The target is the PTS sugar transporter subunit IIA of Lactobacillus crispatus.

Target sequence: MFDGKLIYLLKDKLTKEKVLDLMIDDLEKYHYVESDFRDNVYKREDLYSTAIGGGIAIPHPIKYAATQSKVSFARLNEPIKWDDKNMIKYVFLISVNKKDYPNIQELFTFLVDLQQNQQFRNLIDKCKTINETKDVLRTIIQSVGYEK

Starting minibinder sequence: MSEEMKKAKKFYREAARLLTERREEIEDPDKVGEELRELFEKIMKRVEEEFGKDPEAFDIAENHIKNYRLLVQ

The predicted pose of the binder on its target:
Amino acid sequence: MFDGKLIYLLKDKLTKEKVLDLMIDDLEKYHYVESDFRDNVYKREDLYSTAIGGGIAIPHPIKYAATQSKVSFARLNEPIKWDDKNMIKYVFLISVNKKDYPNIQELFTFLVDLQQNQQFRNLIDKCKTINETKDVLRTIIQSVGYEK
Amino acid sequence: MSEEMKKAKKFYREAARLLTERREEIEDPDKVGEELRELFEKIMKRVEEEFGKDPEAFDIAENHIKNYRLLVQ
Repeated sequence: MFDGKLIYLLKDKLTKEKVLDLMIDDLEKYHYVESDFRDNVYKREDLYSTAIGGGIAIPHPIKYAATQSKVSFARLNEPIKWDDKNMIKYVFLISVNKKDYPNIQELFTFLVDLQQNQQFRNLIDKCKTINETKDVLRTIIQSVGYEK
Repeated sequence: MSEEMKKAKKFYREAARLLTERREEIEDPDKVGEELRELFEKIMKRVEEEFGKDPEAFDIAENHIKNYRLLVQ
């Protein structure tokens, strides 16, 4: 599920829109999403912010529009404003389709559980490379029993 | 993890399943918030009944279910 070319350790201070556009641009470049994916992500975010606490946001489209299911991950160097109430340091961009990832409920449940997981934040903040980040994400998913 | 926290986790996972199933029945995205609110309120009444005397368990279940509801909309 987590692909290293969709993992970002961002050092520049970026706006919410620049973070989303950077991550979506790569999904389009690699042909993992349909042409309406970007618009559907922004439509979903405009209805209700996807910030869930713990510095985590989970942007996703209002309608599933992926050709291959992926979860993109970004860690920001400094938290950024995501909405009126929330500062975000970790972004999980969801691009799945029900054909190859029918269990979206388990994915969302896992991600909501990370909100209160201090060990996740401690481990992920210490990562210096994409490979370390991918390994931490895989380890945390395996420790809670989610298959990815 | 305490026995009460295990019960809270089991409960909010079941609540997540119910919310997902209900969301999938709703064809009009503009109606999702209102129609999920009815199920959410029923779920929260049961959270109070099951965990109302355990502030930690109540808070864990409530926060998870609230966040999950927002995500499936």

All structures, and all judgments of whether a change strengthens, weakens or preserves binding, are computed rather than measured.

The first step introduces His64Ser and Leu71Glu into the binder, and the predicted interface is less stable. Originally, His64 hydrogen-bonds to the target's Asp113, and Leu71 rests against the target's Ile58, Phe108 and Val112. The variant cannot be placed reliably, but a carboxylate would plausibly be costly among such nonpolar neighbours. The starting sequence remains the template, meaning the best design so far, on which the next changes are made.

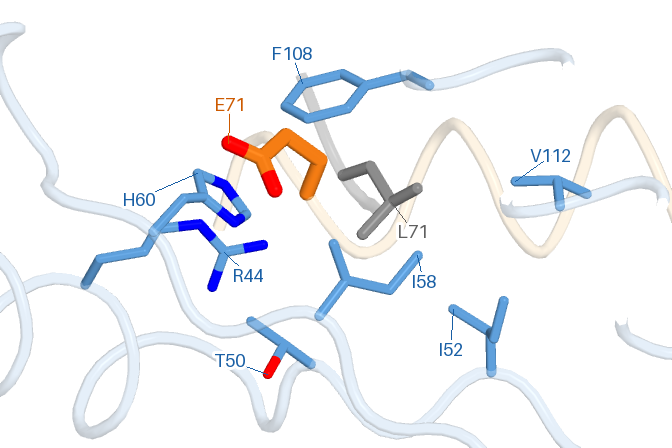
Leu71Glu is overlaid on the earlier pose near target Ile58, Phe108 and Val112, with the old side chain gray, the new one orange and target residues blue. These views use one predicted model apiece and draw its polar contacts as dashes; the discussion ignores those that don't recur across predictions.

For the variant with Glu24Phe and Leu71Ile, predicted binding improves. Position 24, in the binder's first helix, trades a salt bridge with target Lys98 for aromatic packing against target Tyr64, Asn97, Lys98 and Ile104. In the third helix, Ile71 lies against target Ile52 and Ile58 and adds a backbone hydrogen bond to target Arg44. Greater nonpolar burial may explain the gain, although the two contributions cannot be separated. Both changes enter the template.

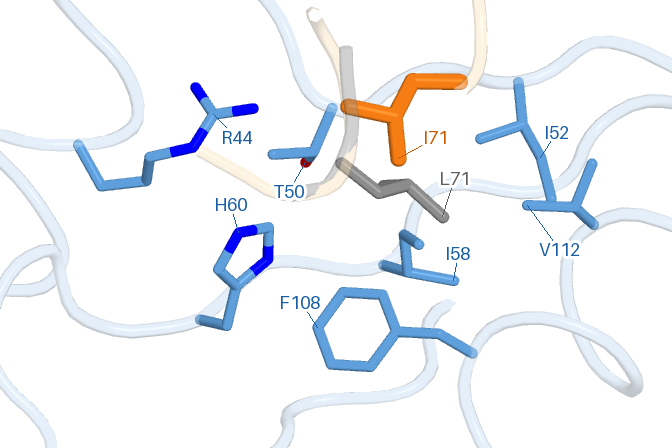
Leu71Ile is shown among target Arg44, Ile52, Ile58, His60 and Phe108.

Following Arg23Val and Phe24Val, computed binding is reduced. Arg23 had hydrogen-bonded to the backbone of target Ile62, and Phe24 had covered a broad patch, whereas both valines settle on target Tyr101. These short side chains seem unable to reach the former partners, and neither is kept.

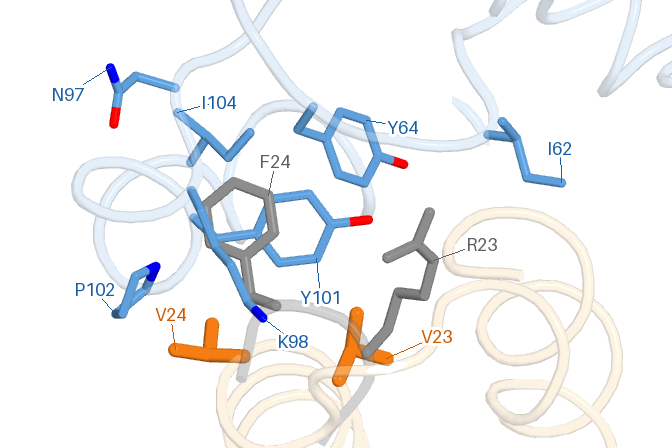
Arg23Val and Phe24Val appear with target Ile62, Tyr64, Lys98 and Tyr101.

The combination of Tyr68Phe and Ile71Leu is predicted to lower affinity. Without its hydroxyl, the binder's residue 68 still meets target Phe108 but leaves Val112. Leu71 retains the backbone hydrogen bonds and additionally touches target Thr50 and Phe108, so the contacts do not clearly explain the decline. The template stands.

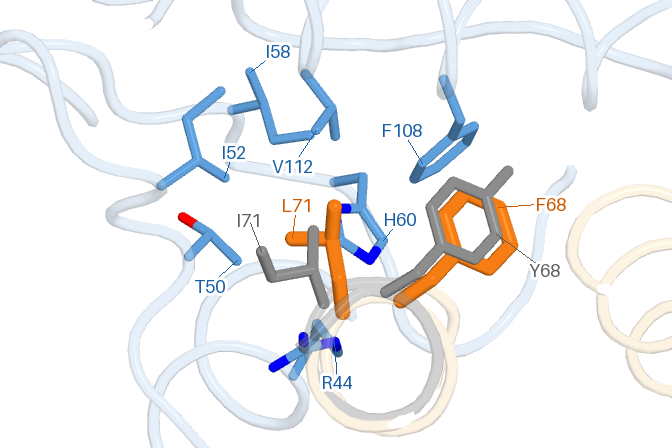
Tyr68Phe and Ile71Leu are drawn with target Thr50, Ile52, Ile58, Phe108 and Val112.

The binder bearing Phe24Val and Leu70Tyr is expected to engage the target far less tightly than the template does. No dependable pose emerges. Valine removes the ring at 24, and tyrosine may be too bulky where Leu70 adjoins target Tyr48, but both explanations are conjecture. The pair is discarded.

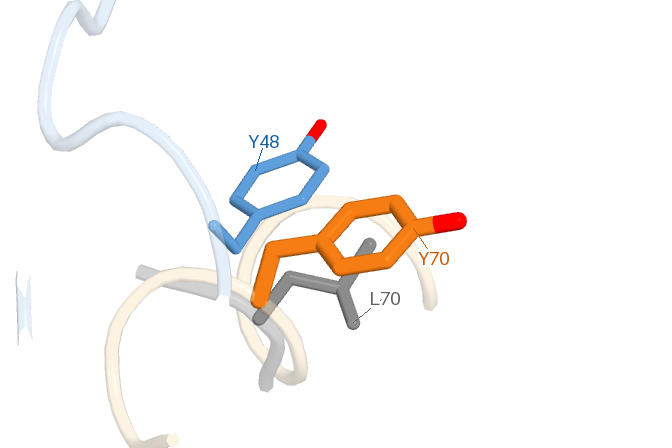
Leu70Tyr is superimposed on the earlier pose beside target Tyr48.

The modelled interface after Asn67Ala and Gln73Leu is more stable. The binder's Asn67 had only grazed target Tyr48, whereas alanine fits against target Ile52 and Val112. At the binder's C-terminus, residue 73 moves from target Arg44 to Tyr48. Each change exchanges an amide for a nonpolar group, which plausibly suits these hydrophobic partners, and both are carried forward.

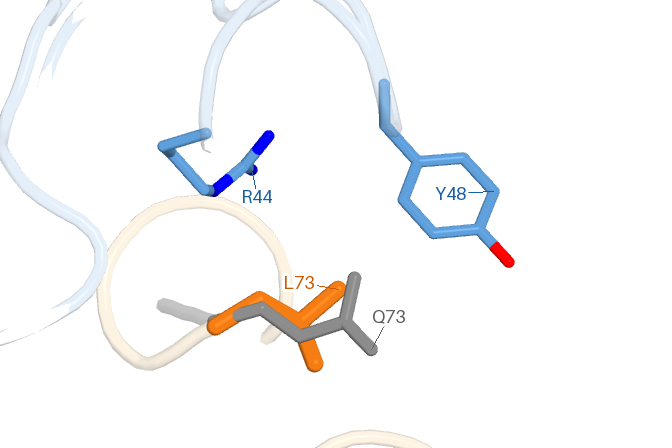
Gln73Leu is shown with target Arg44 and Tyr48.

With Arg23Gly and Tyr68Thr, predicted binding deteriorates sharply. In the template, Arg23 contacts target Ile62 and Tyr64, while Tyr68 spans Phe108, Thr109 and Val112 on a target helix. The variant's placement is uncertain, but glycine has no side chain to offer, and threonine probably cannot cover the surface that a ring does. Neither change is adopted.

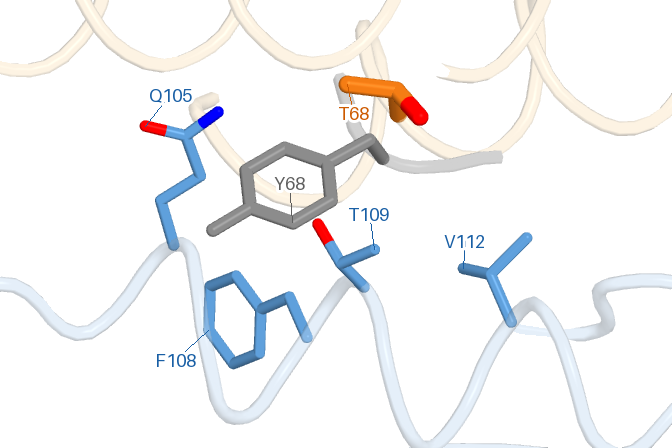
Tyr68Thr appears alongside target Gln105, Phe108, Thr109 and Val112.

After Glu21Leu and Phe24Glu, computed binding is greatly reduced. Glu24 recovers the salt bridge to target Lys98 but gives up packing with target Tyr64, Tyr101 and Ile104. Leu21 finds no lasting partner, and the binder's Thr20 and Arg23 also lose contacts. An ion pair appears to be poor compensation for the ring, and the template is retained.

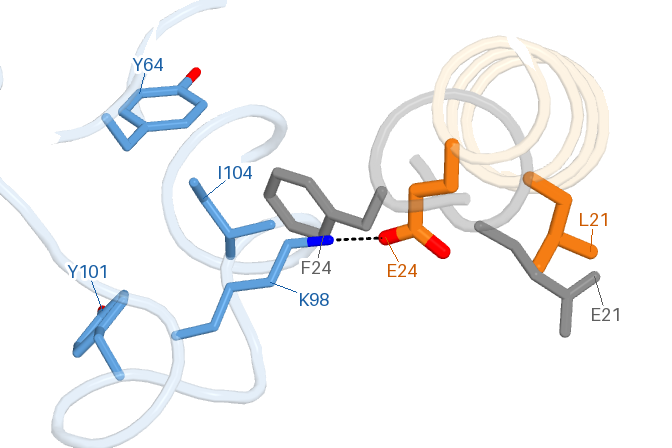
Glu21Leu and Phe24Glu are drawn near target Tyr64, Lys98, Tyr101 and Ile104.

The step combining Ala16Gly and Leu70Asn is predicted to enhance affinity. Leu70 had offered a backbone hydrogen bond to target Arg44 and contact with Ile52. Asn70 keeps both, adds hydrogen bonds to the target's Arg44, His60 and Ser49 backbone, and touches its Tyr48 and Ile58. An amide, able to donate and accept hydrogen bonds, seems suited to this partly polar site. Residue 16 stays marginal to the interface, yet the binder's Lys9 and Arg13 gain salt bridges to target Glu147, so glycine may contribute indirectly. Both changes join the template.

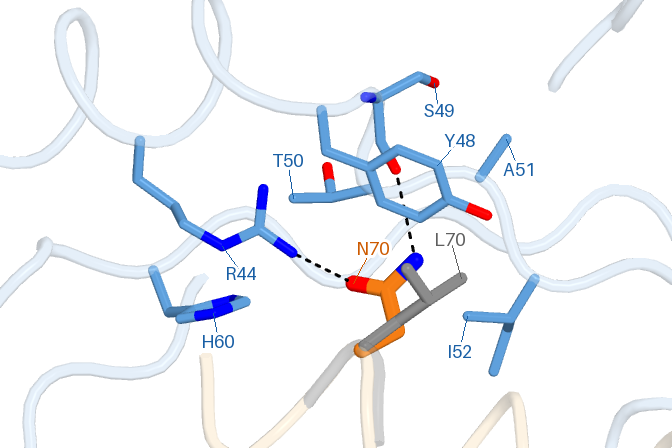
Leu70Asn is shown among target Arg44, Tyr48, Ser49, Ile52 and His60.

A binder carrying Arg13Tyr and Phe24Glu is modelled as holding the target much less tightly than the template does. Arg13 had formed salt bridges with target Asp113 and Glu147, whereas tyrosine hydrogen-bonds to Asp113 but brings no complementary charge. Glu24 contacts only target Lys98. Both ends of the first helix's contact surface thus appear weakened, and the variant is set aside.

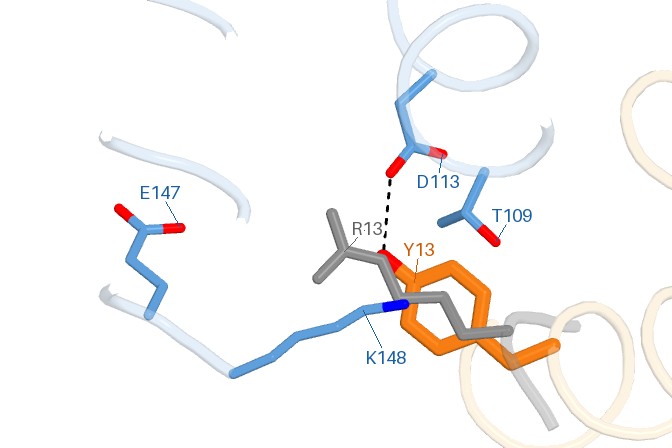
Arg13Tyr appears with target Thr109, Asp113, Glu147 and Lys148.

The interface after Lys9Arg and Phe24Lys is expected to be less stable. Arg9 preserves the salt bridge to target Glu147, but Lys24 retains only target Tyr101 from the patch that phenylalanine covered. Lost packing is the likelier cause, perhaps compounded by a positive charge near target Lys98. The template is unchanged.

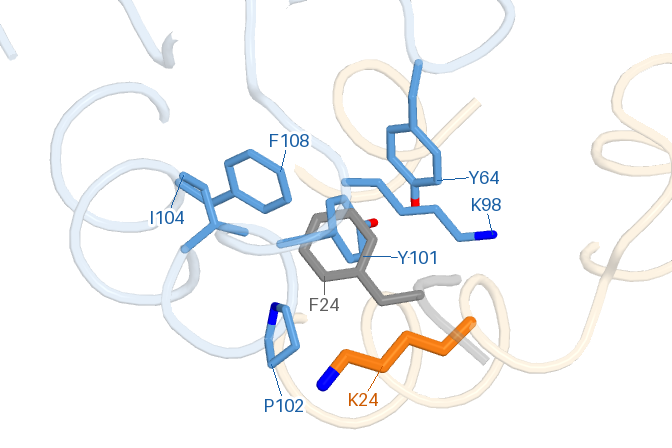
Phe24Lys is drawn with target Tyr64, Lys98, Tyr101, Ile104 and Phe108.

When Phe24Glu and Leu73Gln restore two starting residues, predicted binding declines. Glu24 merely brushes target Lys98 and Ile104. Gln73 hydrogen-bonds to target Tyr48, but lacks the bonds that the Leu73 backbone made to target Arg44 and His60. The new polar contact apparently does not offset these losses, and neither reversion is kept.

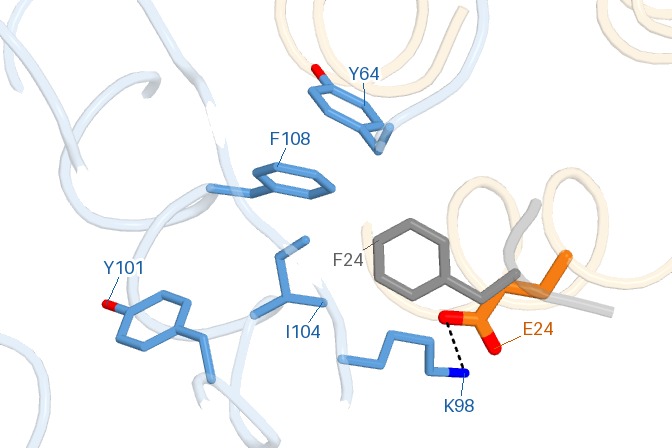
Phe24Glu is shown beside target Tyr64, Lys98, Tyr101, Ile104 and Phe108.

Following Arg13Thr and Thr20Ala, computed binding falls steeply. Thr13, short and neutral, loses the salt bridges to target Asp113 and Glu147. Ala20 still touches target Tyr101, but forfeits threonine's contact with target Phe108 and its hydrogen bond to target Gln105. Both truncations probably matter, and the template keeps Arg13 and Thr20.

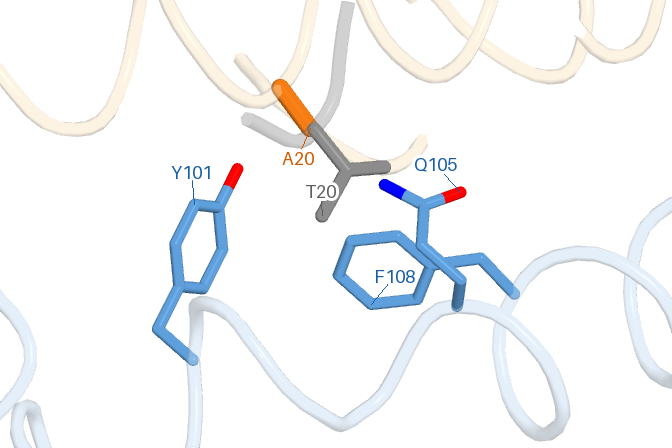
Thr20Ala appears with target Tyr101, Gln105 and Phe108.

The pairing of Phe24Val with Ala67Arg is predicted to lower affinity substantially. Val24 reaches only target Tyr64. Arg67 leaves target Ile52 and extends along Val112 to Gln115, while the binder's His64 loses its own contact with Val112. A long, charged side chain may crowd the space that alanine occupied, although the missing ring confounds this reading. Both changes are rejected.

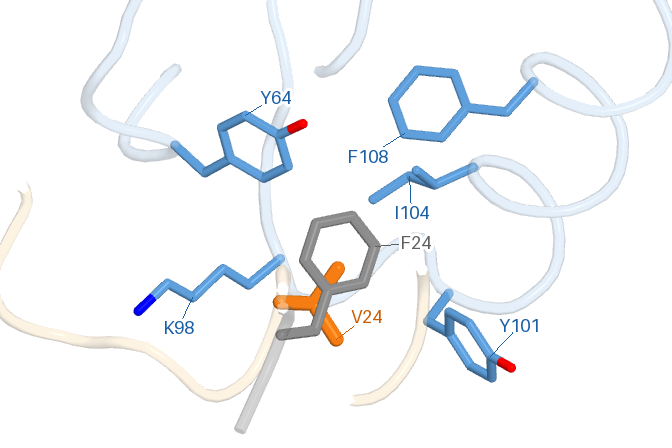
Phe24Val is drawn among target Tyr64, Lys98, Tyr101, Ile104 and Phe108.

The binder bearing Glu21Asp and Ala67Gly is expected to engage the target about as tightly as the template does. Asp21 maintains hydrogen bonding to target Tyr101 and adds a bond to target Gln105, while Gly67 only skims the target's Ile52 and Val112, where alanine had packed. A polar gain may balance a packing loss, or both may be unimportant. The template stays as it is.

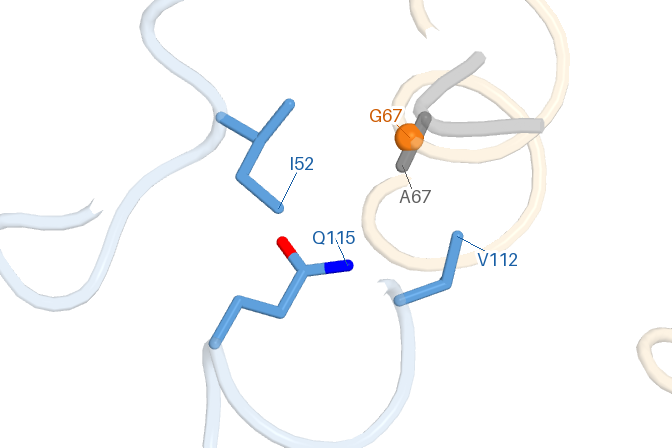
Ala67Gly is shown near target Ile52, Val112 and Gln115.

With Arg13Glu and Leu73Phe, the modelled interface becomes less stable. Glu13 places a negative charge close to target Asp113, plausibly turning attraction into repulsion, and the binder's Lys9 loses its salt bridge to target Glu147. Phe73 keeps the backbone hydrogen bond to target Arg44 but not that to His60, and its ring gains no packing. Neither change is carried forward.

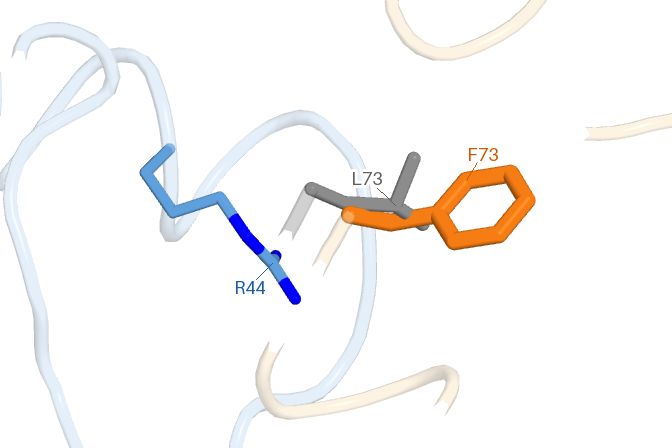
Leu73Phe appears next to target Arg44.

For the variant with Phe24Ala and His64Gln, predicted binding weakens. Ala24 touches only target Tyr101. Gln64, unlike histidine, hydrogen-bonds to the target's Gln115 and Val112 backbone, but the binder's Ala67 loses contact with Val112. The added bonds seem insufficient to replace the lost nonpolar contact, so the template is retained.

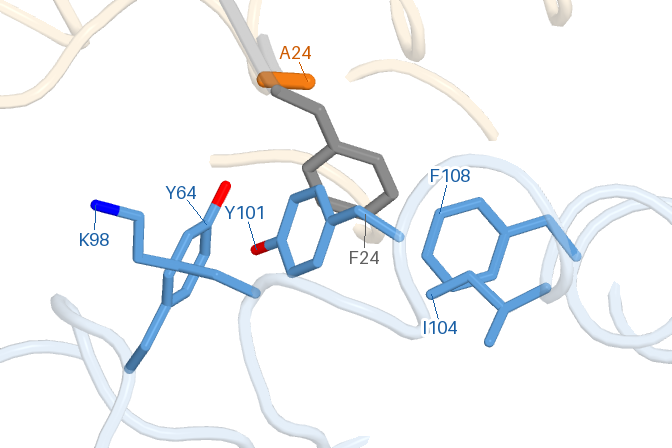
Phe24Ala is drawn with target Tyr64, Lys98, Tyr101, Ile104 and Phe108.

After Lys9Asn and Arg13Thr, computed binding is reduced. Neither neutral replacement keeps a consistent hold on the target, whereas Lys9 had paired with target Glu147, and Arg13 with both Glu147 and Asp113. This suggests that charge complementarity helps here, and the changes are not adopted.

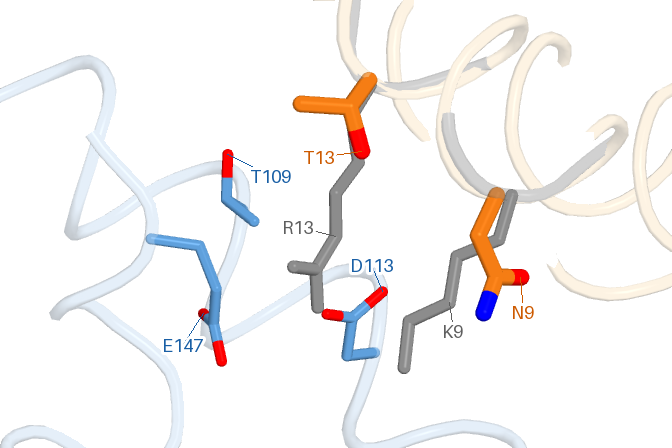
Lys9Asn and Arg13Thr are shown with target Thr109, Asp113 and Glu147.

The best design overall is therefore the template established at the ninth step. It carries Ala16Gly, Glu24Phe, Asn67Ala, Leu70Asn, Leu71Ile and Gln73Leu, and is predicted to bind far better than the starting sequence, through a confidently modelled interface.

Final sequence: MSEEMKKAKKFYREAGRLLTERRFEIEDPDKVGEELRELFEKIMKRVEEEFGKDPEAFDIAENHIKAYRNIVL

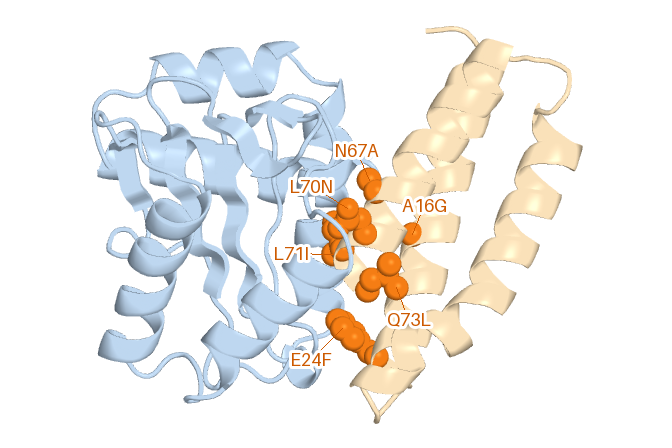
The whole final complex is shown with the target pale blue, the binder pale orange and the side chains that differ from the start as orange spheres.

The predictions favor a binder that covers the target's hydrophobic surface with its first and third helices and supplies polar partners around it, although paired changes leave each position's role an inference. On the first helix, the best-supported preference is phenylalanine at 24, against target Tyr64, Lys98, Tyr101, Ile104 and Phe108, since every variant with a smaller or charged residue there fares worse. The same helix is best served by positive charges at 9 and 13 facing the target's Asp113 and Glu147 patch, threonine at 20 for target Gln105, and arginine at 23 for the backbone of target Ile62.

On the third helix, the predictions favor a small residue at 67, tyrosine at 68 over target Phe108 and Val112, asparagine at 70 beside target Arg44 and Ser49, and isoleucine at 71 against target Ile58, followed by leucine at 73. Aspartate at 21 and glycine at 67 appear tolerated together. The choices to avoid, on this computed evidence, are neutral or acidic residues at 13, loss of the rings at 24 or 68, a bulky aromatic at 70, and charged side chains at 67 or 71.